# Mutating a minibinder against an Alicyclobacillus DUF6385 protein

The target is a DUF6385 domain-containing protein from Alicyclobacillus.

Target sequence: MTRPKIRARRSALIFLEQRYTVLATDEFVPLPLEDISHAVQYVYLIHNTGDADAQVFVQVGTDHESLADDLEGILTIRSNQTTVVTPLRFSKFVRLLYRCADPEKTTKLRIVFQAQILR

Starting minibinder: DYVTFTIEIEDPAEQAAAYAKAYKEIEANGETLKDFVKRLLKRYAKENGLDDAYELIDYLDVFSETTLYNLAYELEKDFEEEENQ

Here is the predicted structure of the unmutated complex.
């Protein structure tokens, strides 16, 4: 025995961030679907770093084929505004969709998915 | 007491292409996505002398499929950048 292993239990909690930098155009584009089965808490933080308004909404569901729009509906995020979105409905899967509100413009978003995950 | 993971994704189109490539490699090797990410983490830990990376293997069971692909993408991007130096 070289050294005793003292762990009966590892740290059970992970803070996960997934940071996306995206260009918002005139059509809604989904971020990849997230399985939140192991998340005790999660949010989307969206910062509009561009010059035009952005629109976002959240979908929740049981799988890729069974997604419904969250009750908050479409939210507008103005230039230089940061907003926090957490879906009102409880479900296993979640994704954020984003676009530029003006079909003749684009804008840039930094979107952060943050989750506290229990192992 | 938190273990923190931060993953940066900058180009969704490049990321989608990387996911498709990873999927083909996983299928060709007859492995799972978790096995693929585990192999990449072991390589990363070995090449960088990072024992902390081995600890991440224990957390893979609770990561979403999206997170596993994002992690694979970041690891493969890191390997490619090192090979080009």
């Amino acid at each position: 025995m070289t050294r005793p292993k003292i762990r009966a239990r590892r740290s059970a909690l992970i803070f996960l961030e997934q940071r996306y930098t995206v260009l918002a155009t005139d059509e809604f584009v989904p971020l990849p679907l997230e399985d939140i089965s192991h998340a005790v808490q999660y949010v989307y933080l969206i910062h509009n770093t561009g010059d035009a308004d952005a629109q976002v909404f959240v979908q929740v569901g049981t799988d890729h084929e069974s997604l419904a729009d969250d009750l908050e509906g479409i939210l507008t995020i103005r230039s230089n505004q940061t907003t926090v979105v957490t879906p009102l409905r409880f479900s296993k899967f979640v994704r954020l969709l984003y676009r530029c509100a003006d079909p003749e413009k684009t804008t840039k978003l930094r979107i952060v998915f943050q989750a506290q995950i229990l192992r | 007491d938190y273990v923190t993971f931060t993953i940066e994704i900058e180009d969704p189109a490049e990321q989608a292409a990387a996911y498709a490539k990873a999927y083909k490699e996983i299928e060709a090797n007859g492995e799972t996505l978790k096995d693929f990410v585990k192999r990449l983490l072991k390589r990363y830990a070995k090449e960088n002398g990072l024992d902390d990376a081995y600890e991440l293997i224990d957390y893979l069971d609770v990561f979403s499929e999206t997170t596993l692909y994002n992690l694979a993408y970041e690891l493969e991007k890191d390997f490619e950048e090192e090979e080009n130096q």

All structures and binding effects here are computed, and none has been tested by experiment.

## Step 1: P12M

Following P12M, the binder is predicted to bind more tightly than the starting design. In the binder's first helix, P12 rests against target V22 alone, whereas methionine also reaches Y20 and P32. The longer, flexible side chain probably covers this hydrophobic patch better. Although binder V62 loses contact with target R119, the mutation is kept.

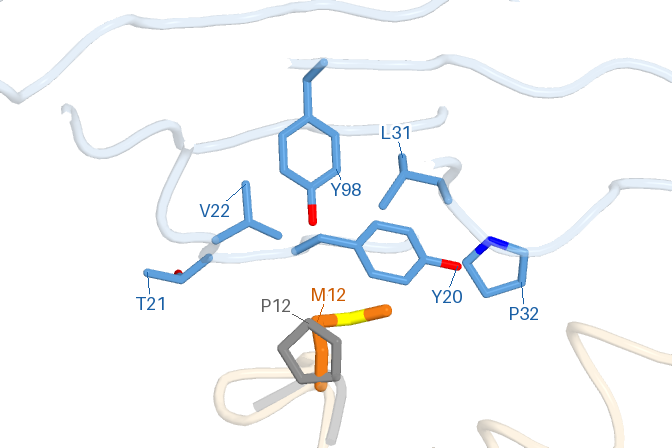
P12M, with the old side chain in gray, the new one in orange and target residues, including Y20, V22 and P32, in blue. Here and below, any dashes link polar atoms that lie close in one sampled model; the text counts only contacts that most of the models share.

## Step 2: F5L

With F5L on the binder, predicted affinity increases over the best design so far. Either residue, sitting in the binder's strand, forms backbone hydrogen bonds with target F15 and E17 and lies against L16. Binder V62 regains target R119. Leucine may fit more easily, but the nearly unchanged contacts offer no clear explanation. F5L is carried forward.

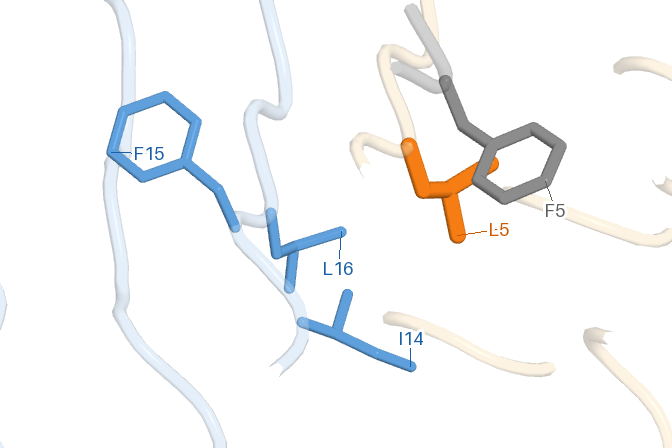
F5L beside target I14, F15 and L16.

## Step 3: E55K

Predicted affinity for E55K shows no real departure from the best design so far. Neither side chain holds a steady target contact from this site in the third helix, which may be why reversing the charge matters little. Binder T6 loses its hydrogen bond to target E17. The mutation is not kept.

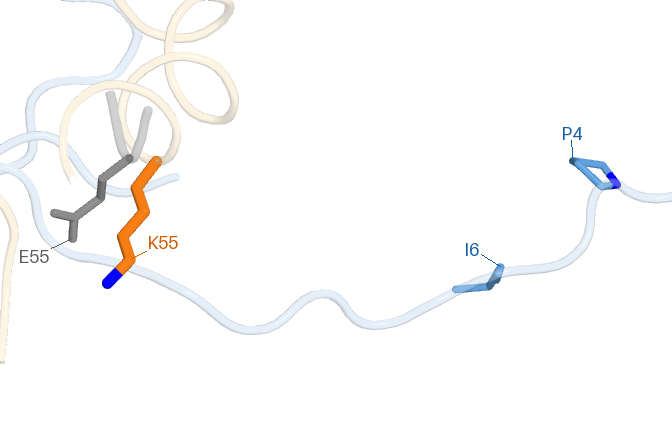
E55K with target P4 and I6.

## Step 4: Y54K

The Y54K variant is expected to keep about the same affinity. This neighboring helix position makes no lasting contact with the target as tyrosine or lysine. The bond from binder T6 to target E17 again disappears at no evident cost, suggesting that it contributes little. Y54 stays.

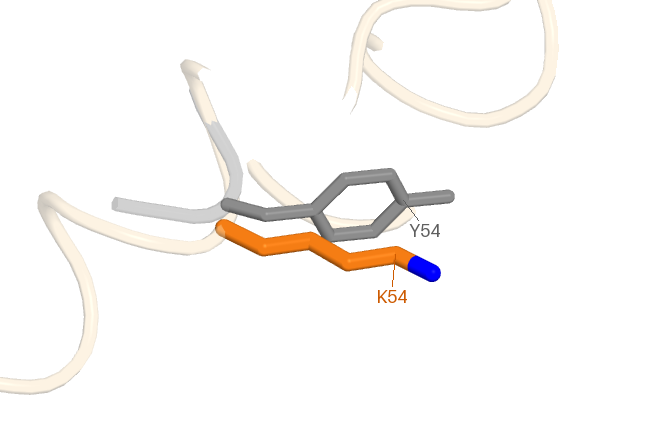
Y54K, with no target residue near enough to draw.

## Step 5: E8A and L56E

Applied together, E8A and L56E are predicted to be strongly detrimental to binding. Beforehand, binder E8 lies against target R19 and forms a salt bridge with R110, while binder L56 grazes target I14. The variant cannot be placed reliably on the target. Removing the strand's acid or charging a hydrophobic helix position could each be responsible, and both mutations are dropped.

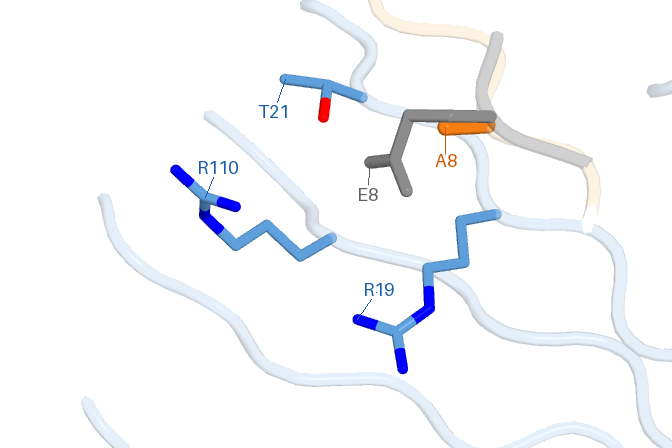
E8A near target R19, T21 and R110.

## Step 6: E8P

Following E8P, the binder is predicted to bind about as tightly as the best design so far. Proline gives up the salt bridge to target R110 and only brushes R19. Binder I9 gains contact with target Q18 as binder T67 loses its packing there, and binder E10 gains a hydrogen bond to target T21. These shifts may offset the missing salt bridge. E8 is retained.

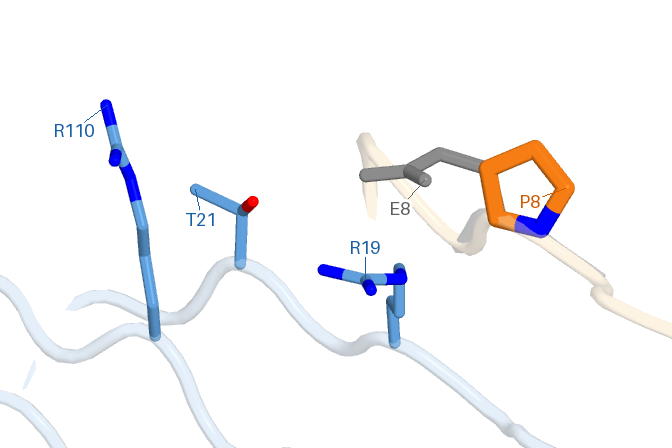
E8P alongside target R19, T21 and R110.

## Step 7: I7Y

With I7Y on the binder, predicted affinity decreases sharply. From the binder's strand, I7 makes backbone hydrogen bonds to target E17 and R19 and sits against Q18. The tyrosine variant has no dependable binding pose, perhaps because the ring is too bulky to let the strands pair. I7 stays.

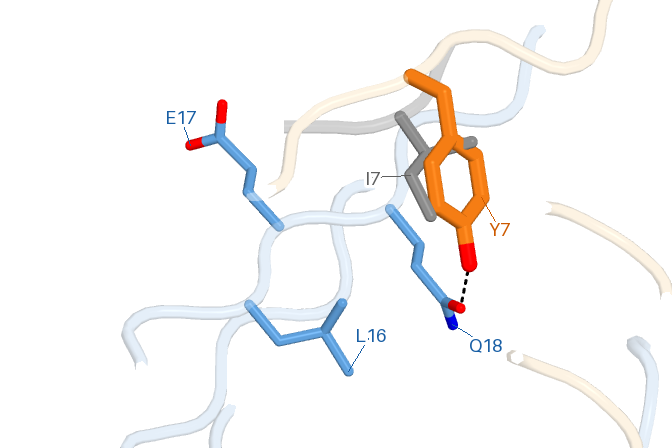
I7Y with target L16, E17 and Q18.

## Step 8: D58E

For D58E, computed affinity is essentially level with the best design so far. In the third helix, D58 only skims target R119, while glutamate makes a hydrogen bond with it involving the backbone. The charge is conserved, and the added bond brings no evident benefit, so D58 remains.

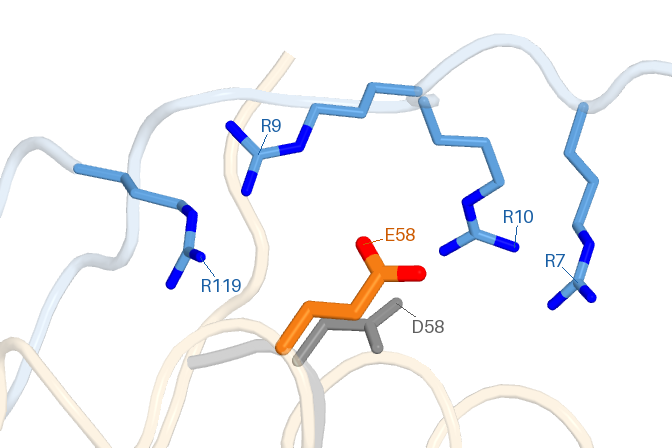
D58E among target R7, R9, R10 and R119.

## Step 9: E8L

The E8L variant is predicted to lose much of its affinity. Glutamate's contacts with target R19 and R110 give way to a complex with no reliable arrangement. The lost charge alone is an unlikely cause, since proline is tolerated here. Leucine's larger nonpolar side chain may suit these arginines poorly, but the contacts do not settle it. E8L is discarded.

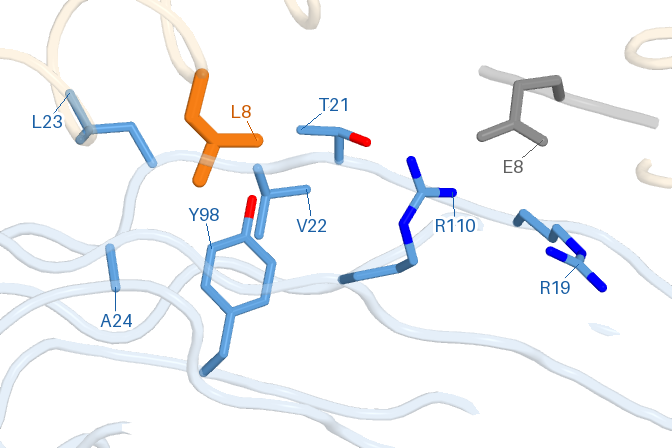
E8L, laid onto the earlier design's pose, near target R19, T21 and R110.

## Step 10: Y54K and D58E

Applied together, Y54K and D58E are predicted to be roughly neutral for binding. The pair repeats what each does alone: binder K54 finds no steady partner, binder E58 makes the backbone hydrogen bond with target R119, and binder T6 loses its bond to target E17. Neither mutation is adopted.

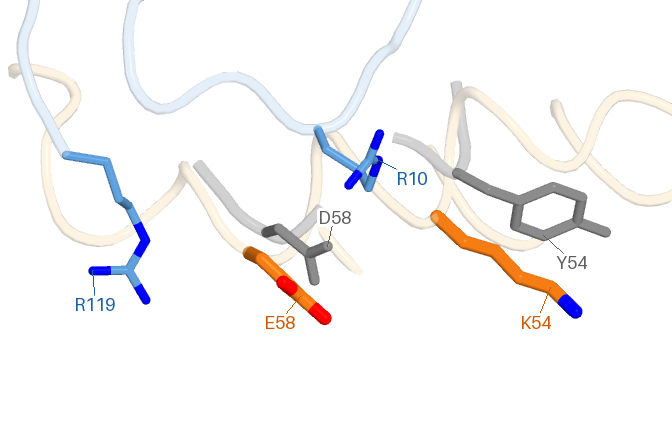
D58E and Y54K with target R10 and R119.

## Step 11: L5F and Q15M

Following L5F and Q15M, the binder is expected to bind about as tightly as the best design so far. The restored F5 keeps its backbone bonds but leans on target I14 instead of L16. Binder M15 reaches target P32, where glutamine had no steady contact, while binder M12 loses P32 and binder T6 loses its bond to target E17. Since F5L helped earlier, Q15M may be compensating for its reversal. Neither is kept.

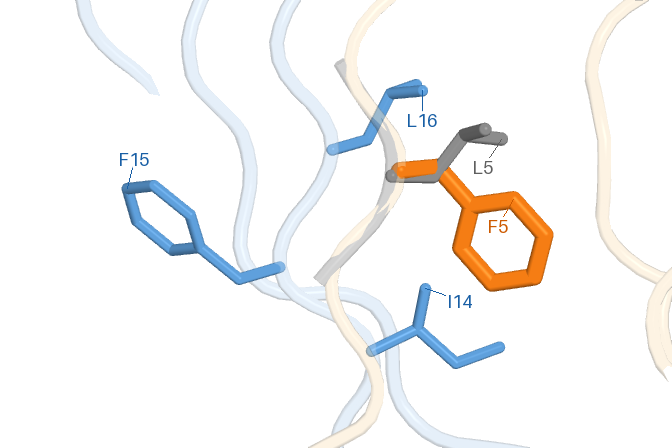
L5F next to target I14, F15 and L16.

## Step 12: I9L, Y59D and F63M

With I9L, Y59D and F63M on the binder, predicted affinity falls steeply. L9 preserves isoleucine's strand contacts. D59 still meets target I14 and R119, but trades tyrosine's hydrogen bond to the S11 backbone for a salt bridge with R119. In the following loop, M63 only grazes target I14, which phenylalanine pressed against.

Elsewhere, binder M12 and T67 lose their packing against target Y20 and Q18, respectively, and binder E8 gains a salt bridge with target R19. The new charge pairs apparently cannot replace the lost packing, though no single mutation can be blamed. All three are dropped.

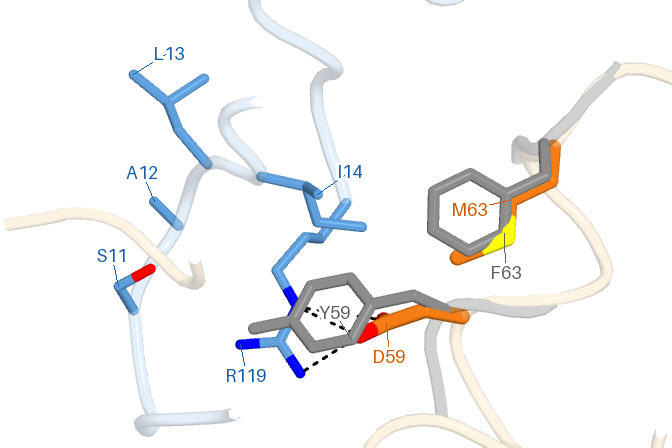
Y59D and F63M near target S11, I14 and R119.

## Step 13: T6N, E8Y and I9R

The prediction for T6N, E8Y and I9R is a large decline in affinity. Originally, binder T6 hydrogen-bonds to target E17, binder E8 meets target R19 and R110, and binder I9 pairs with the backbone of target R19 and T21 while resting on Y20. No credible pose remains afterward. Added bulk and charge may disrupt the strand pairing, but the three effects cannot be separated. None is kept.

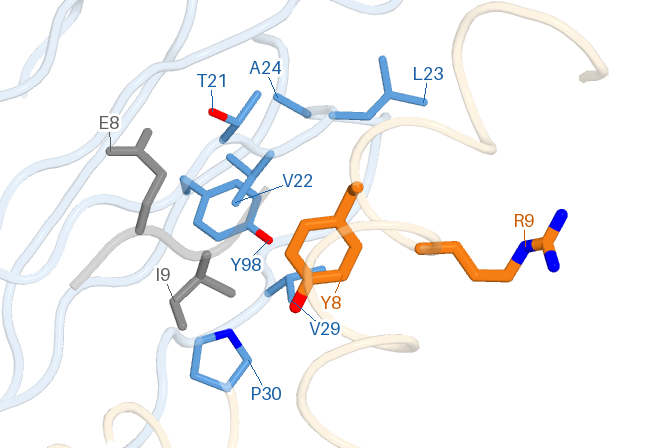
E8Y and I9R, laid onto the earlier design's pose, near target T21, V22 and Y98.

## Step 14: D1G and E74S

The variant with D1G and E74S is predicted to gain affinity. The binder's first residue shifts from brushing target L13 to brushing S11, and position 74, in the fourth helix, has no steady contact before or after. Binder T6 loses its bond to target E17. These contacts do not explain the gain or show which mutation matters. Both are carried forward.

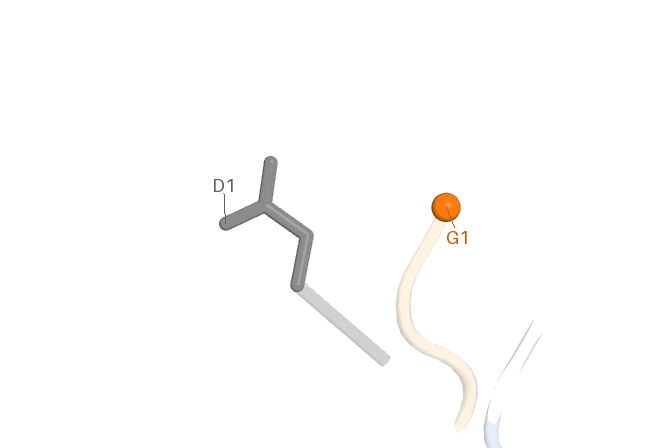
D1G, with the old binder laid onto the new pose and no target residue close enough to draw.

## Step 15: T4L, Q15A and E55I

Applied together, T4L, Q15A and E55I are predicted to be beneficial for binding. Where T4 only skims target F15, leucine lies against both F15 and R7 and forms a backbone hydrogen bond with R7. Binder I55 gains contact with target A8, while position 15 still has no steady partner.

Binder Y2 and T6 add backbone bonds to target R9 and K5, respectively, and binder V3 meets target A8. The binder's strand now pairs with a second target strand, which plausibly explains the gain, although no one mutation is isolated. All three are kept.

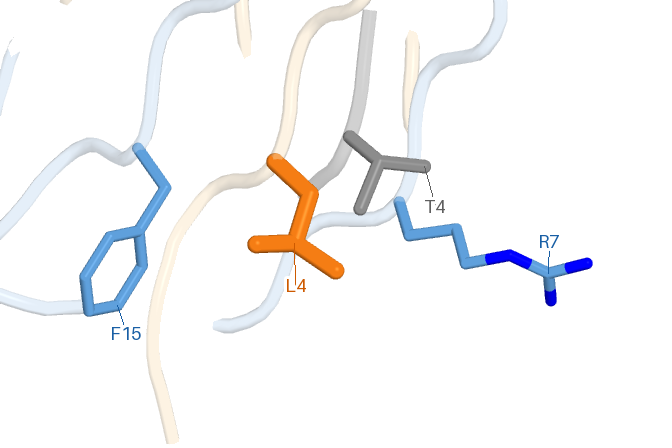
T4L with target R7 and F15.

## Step 16: M12Q, I55E and D58E

Following M12Q, I55E and D58E, the binder is predicted to bind less tightly. Q12 still reaches target Y20, V22 and P32, but brings a polar amide to that hydrophobic patch. E55 scarcely reaches target A8, and E58 keeps the bond to target R119 while losing the salt bridge that D58 now makes with R10.

Binder Y2 also loses its backbone bond to target R9, and binder E8 its salt bridge with target R19. Poorer hydrophobic contact and lost charge pairs may both contribute. The set is discarded.

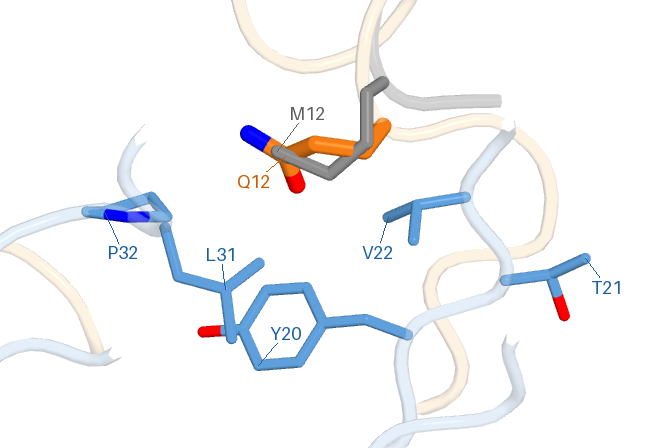
M12Q against target Y20, V22 and P32.

## Step 17: E10Q

With E10Q on the binder, predicted affinity roughly matches the best design so far. This loop residue makes only glancing contact with target M1, T2 and T21 as either acid or amide, so its charge seems unimportant. E10 stays.

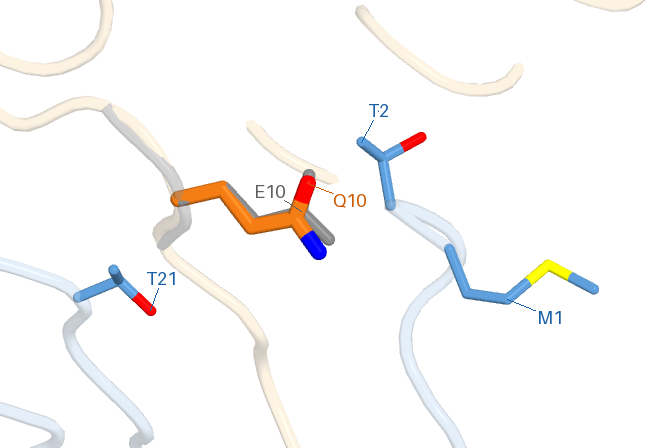
E10Q near target M1, T2 and T21.

## Step 18: D61T and T66F

Computed affinity for D61T with T66F shows a steep decline from the best design so far. Binder D61 only brushes target H38, whereas T66, in the fourth helix, fits against target P32 and E34 and hydrogen-bonds to the L33 backbone. The variant has no trustworthy pose. Replacing a small hydroxyl-bearing side chain with a large ring seems the likelier cause, but T66F is not tested alone. Both are dropped.

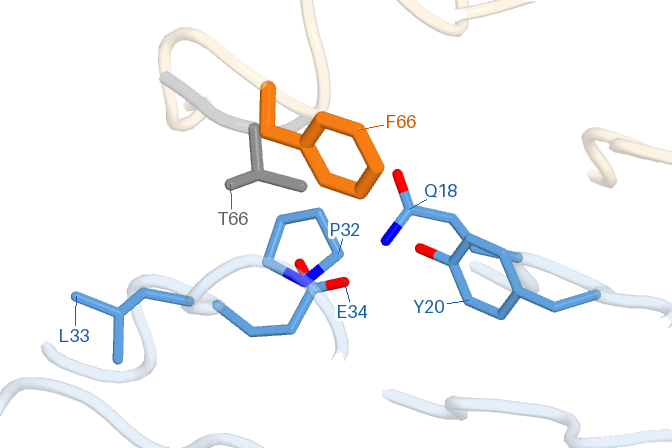
T66F among target Q18, Y20, P32, L33 and E34.

## Step 19: L4H and L75E

The variant with L4H and L75E is expected to lose affinity. H4 holds on to target F15 but loses leucine's packing and backbone bond with R7. In the fourth helix, E75 gives up contact with target P4. Binder T6 swaps its backbone bond to target K5 for a hydrogen bond to E17, binder Y44 loses its bond to target R3, and binder E8 loses its salt bridge with target R19. The two polar replacements appear to loosen the target's N-terminal segment, and neither is kept.

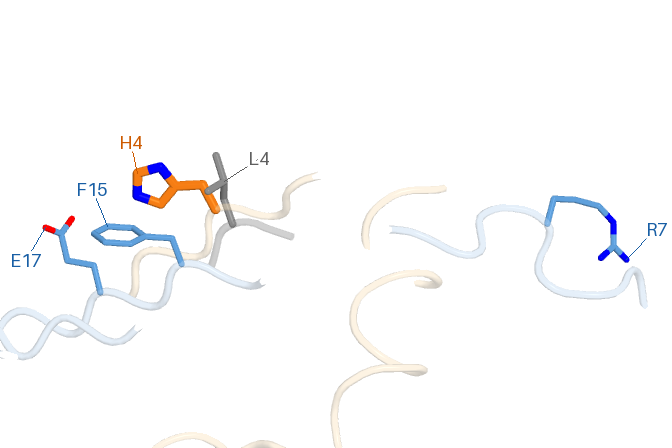
L4H beside target R7, F15 and E17.

## The final design

The best design overall comes from step 15 and carries D1G, T4L, F5L, P12M, Q15A, E55I and E74S. It is predicted to bind far better than the starting design, with a confidently modeled interface.

Final sequence: GYVLLTIEIEDMAEAAAAYAKAYKEIEANGETLKDFVKRLLKRYAKENGLDDAYILIDYLDVFSETTLYNLAYSLEKDFEEEENQ

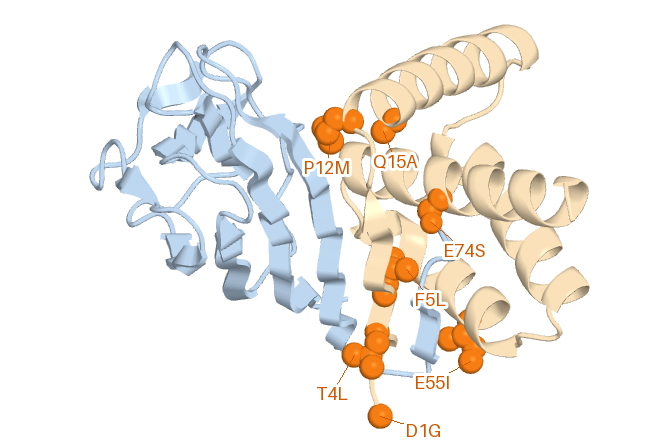
The final complex, with the target in pale blue, the binder in pale orange and side chains that differ from the start as orange spheres.

## What this target wants from a binder

The predictions favor a binder strand paired along both edges. Binder V3, L5, I7 and I9 bond to the target backbone from L13 to T21, while binder Y2, L4 and T6 bond to target R9, R7 and K5.

They also favor nonpolar side chains on and around this strand: leucine at binder position 5, and methionine at 12 to cover target Y20, V22 and P32. Binder L4 against target R7 and F15, I55 against target A8, L75 against target P4, and the rings of Y59 and F63 against target I14 look useful too, though their support comes from combined mutations. The same caveat applies to the small, hydrogen-bonding threonine at 66. Around this core, binder acids E8, D58, D78 and E82 pair with target arginines.

The models disfavor tyrosine at binder position 7 and leucine at 8, although proline at 8 is tolerated. They also disfavor the combinations that put polar or charged residues at hydrophobic contacts, or a large ring at 66. Single charge changes at sites with little target contact bring no predicted gain, and an extra hydrogen bond or salt bridge does not by itself signal a better design.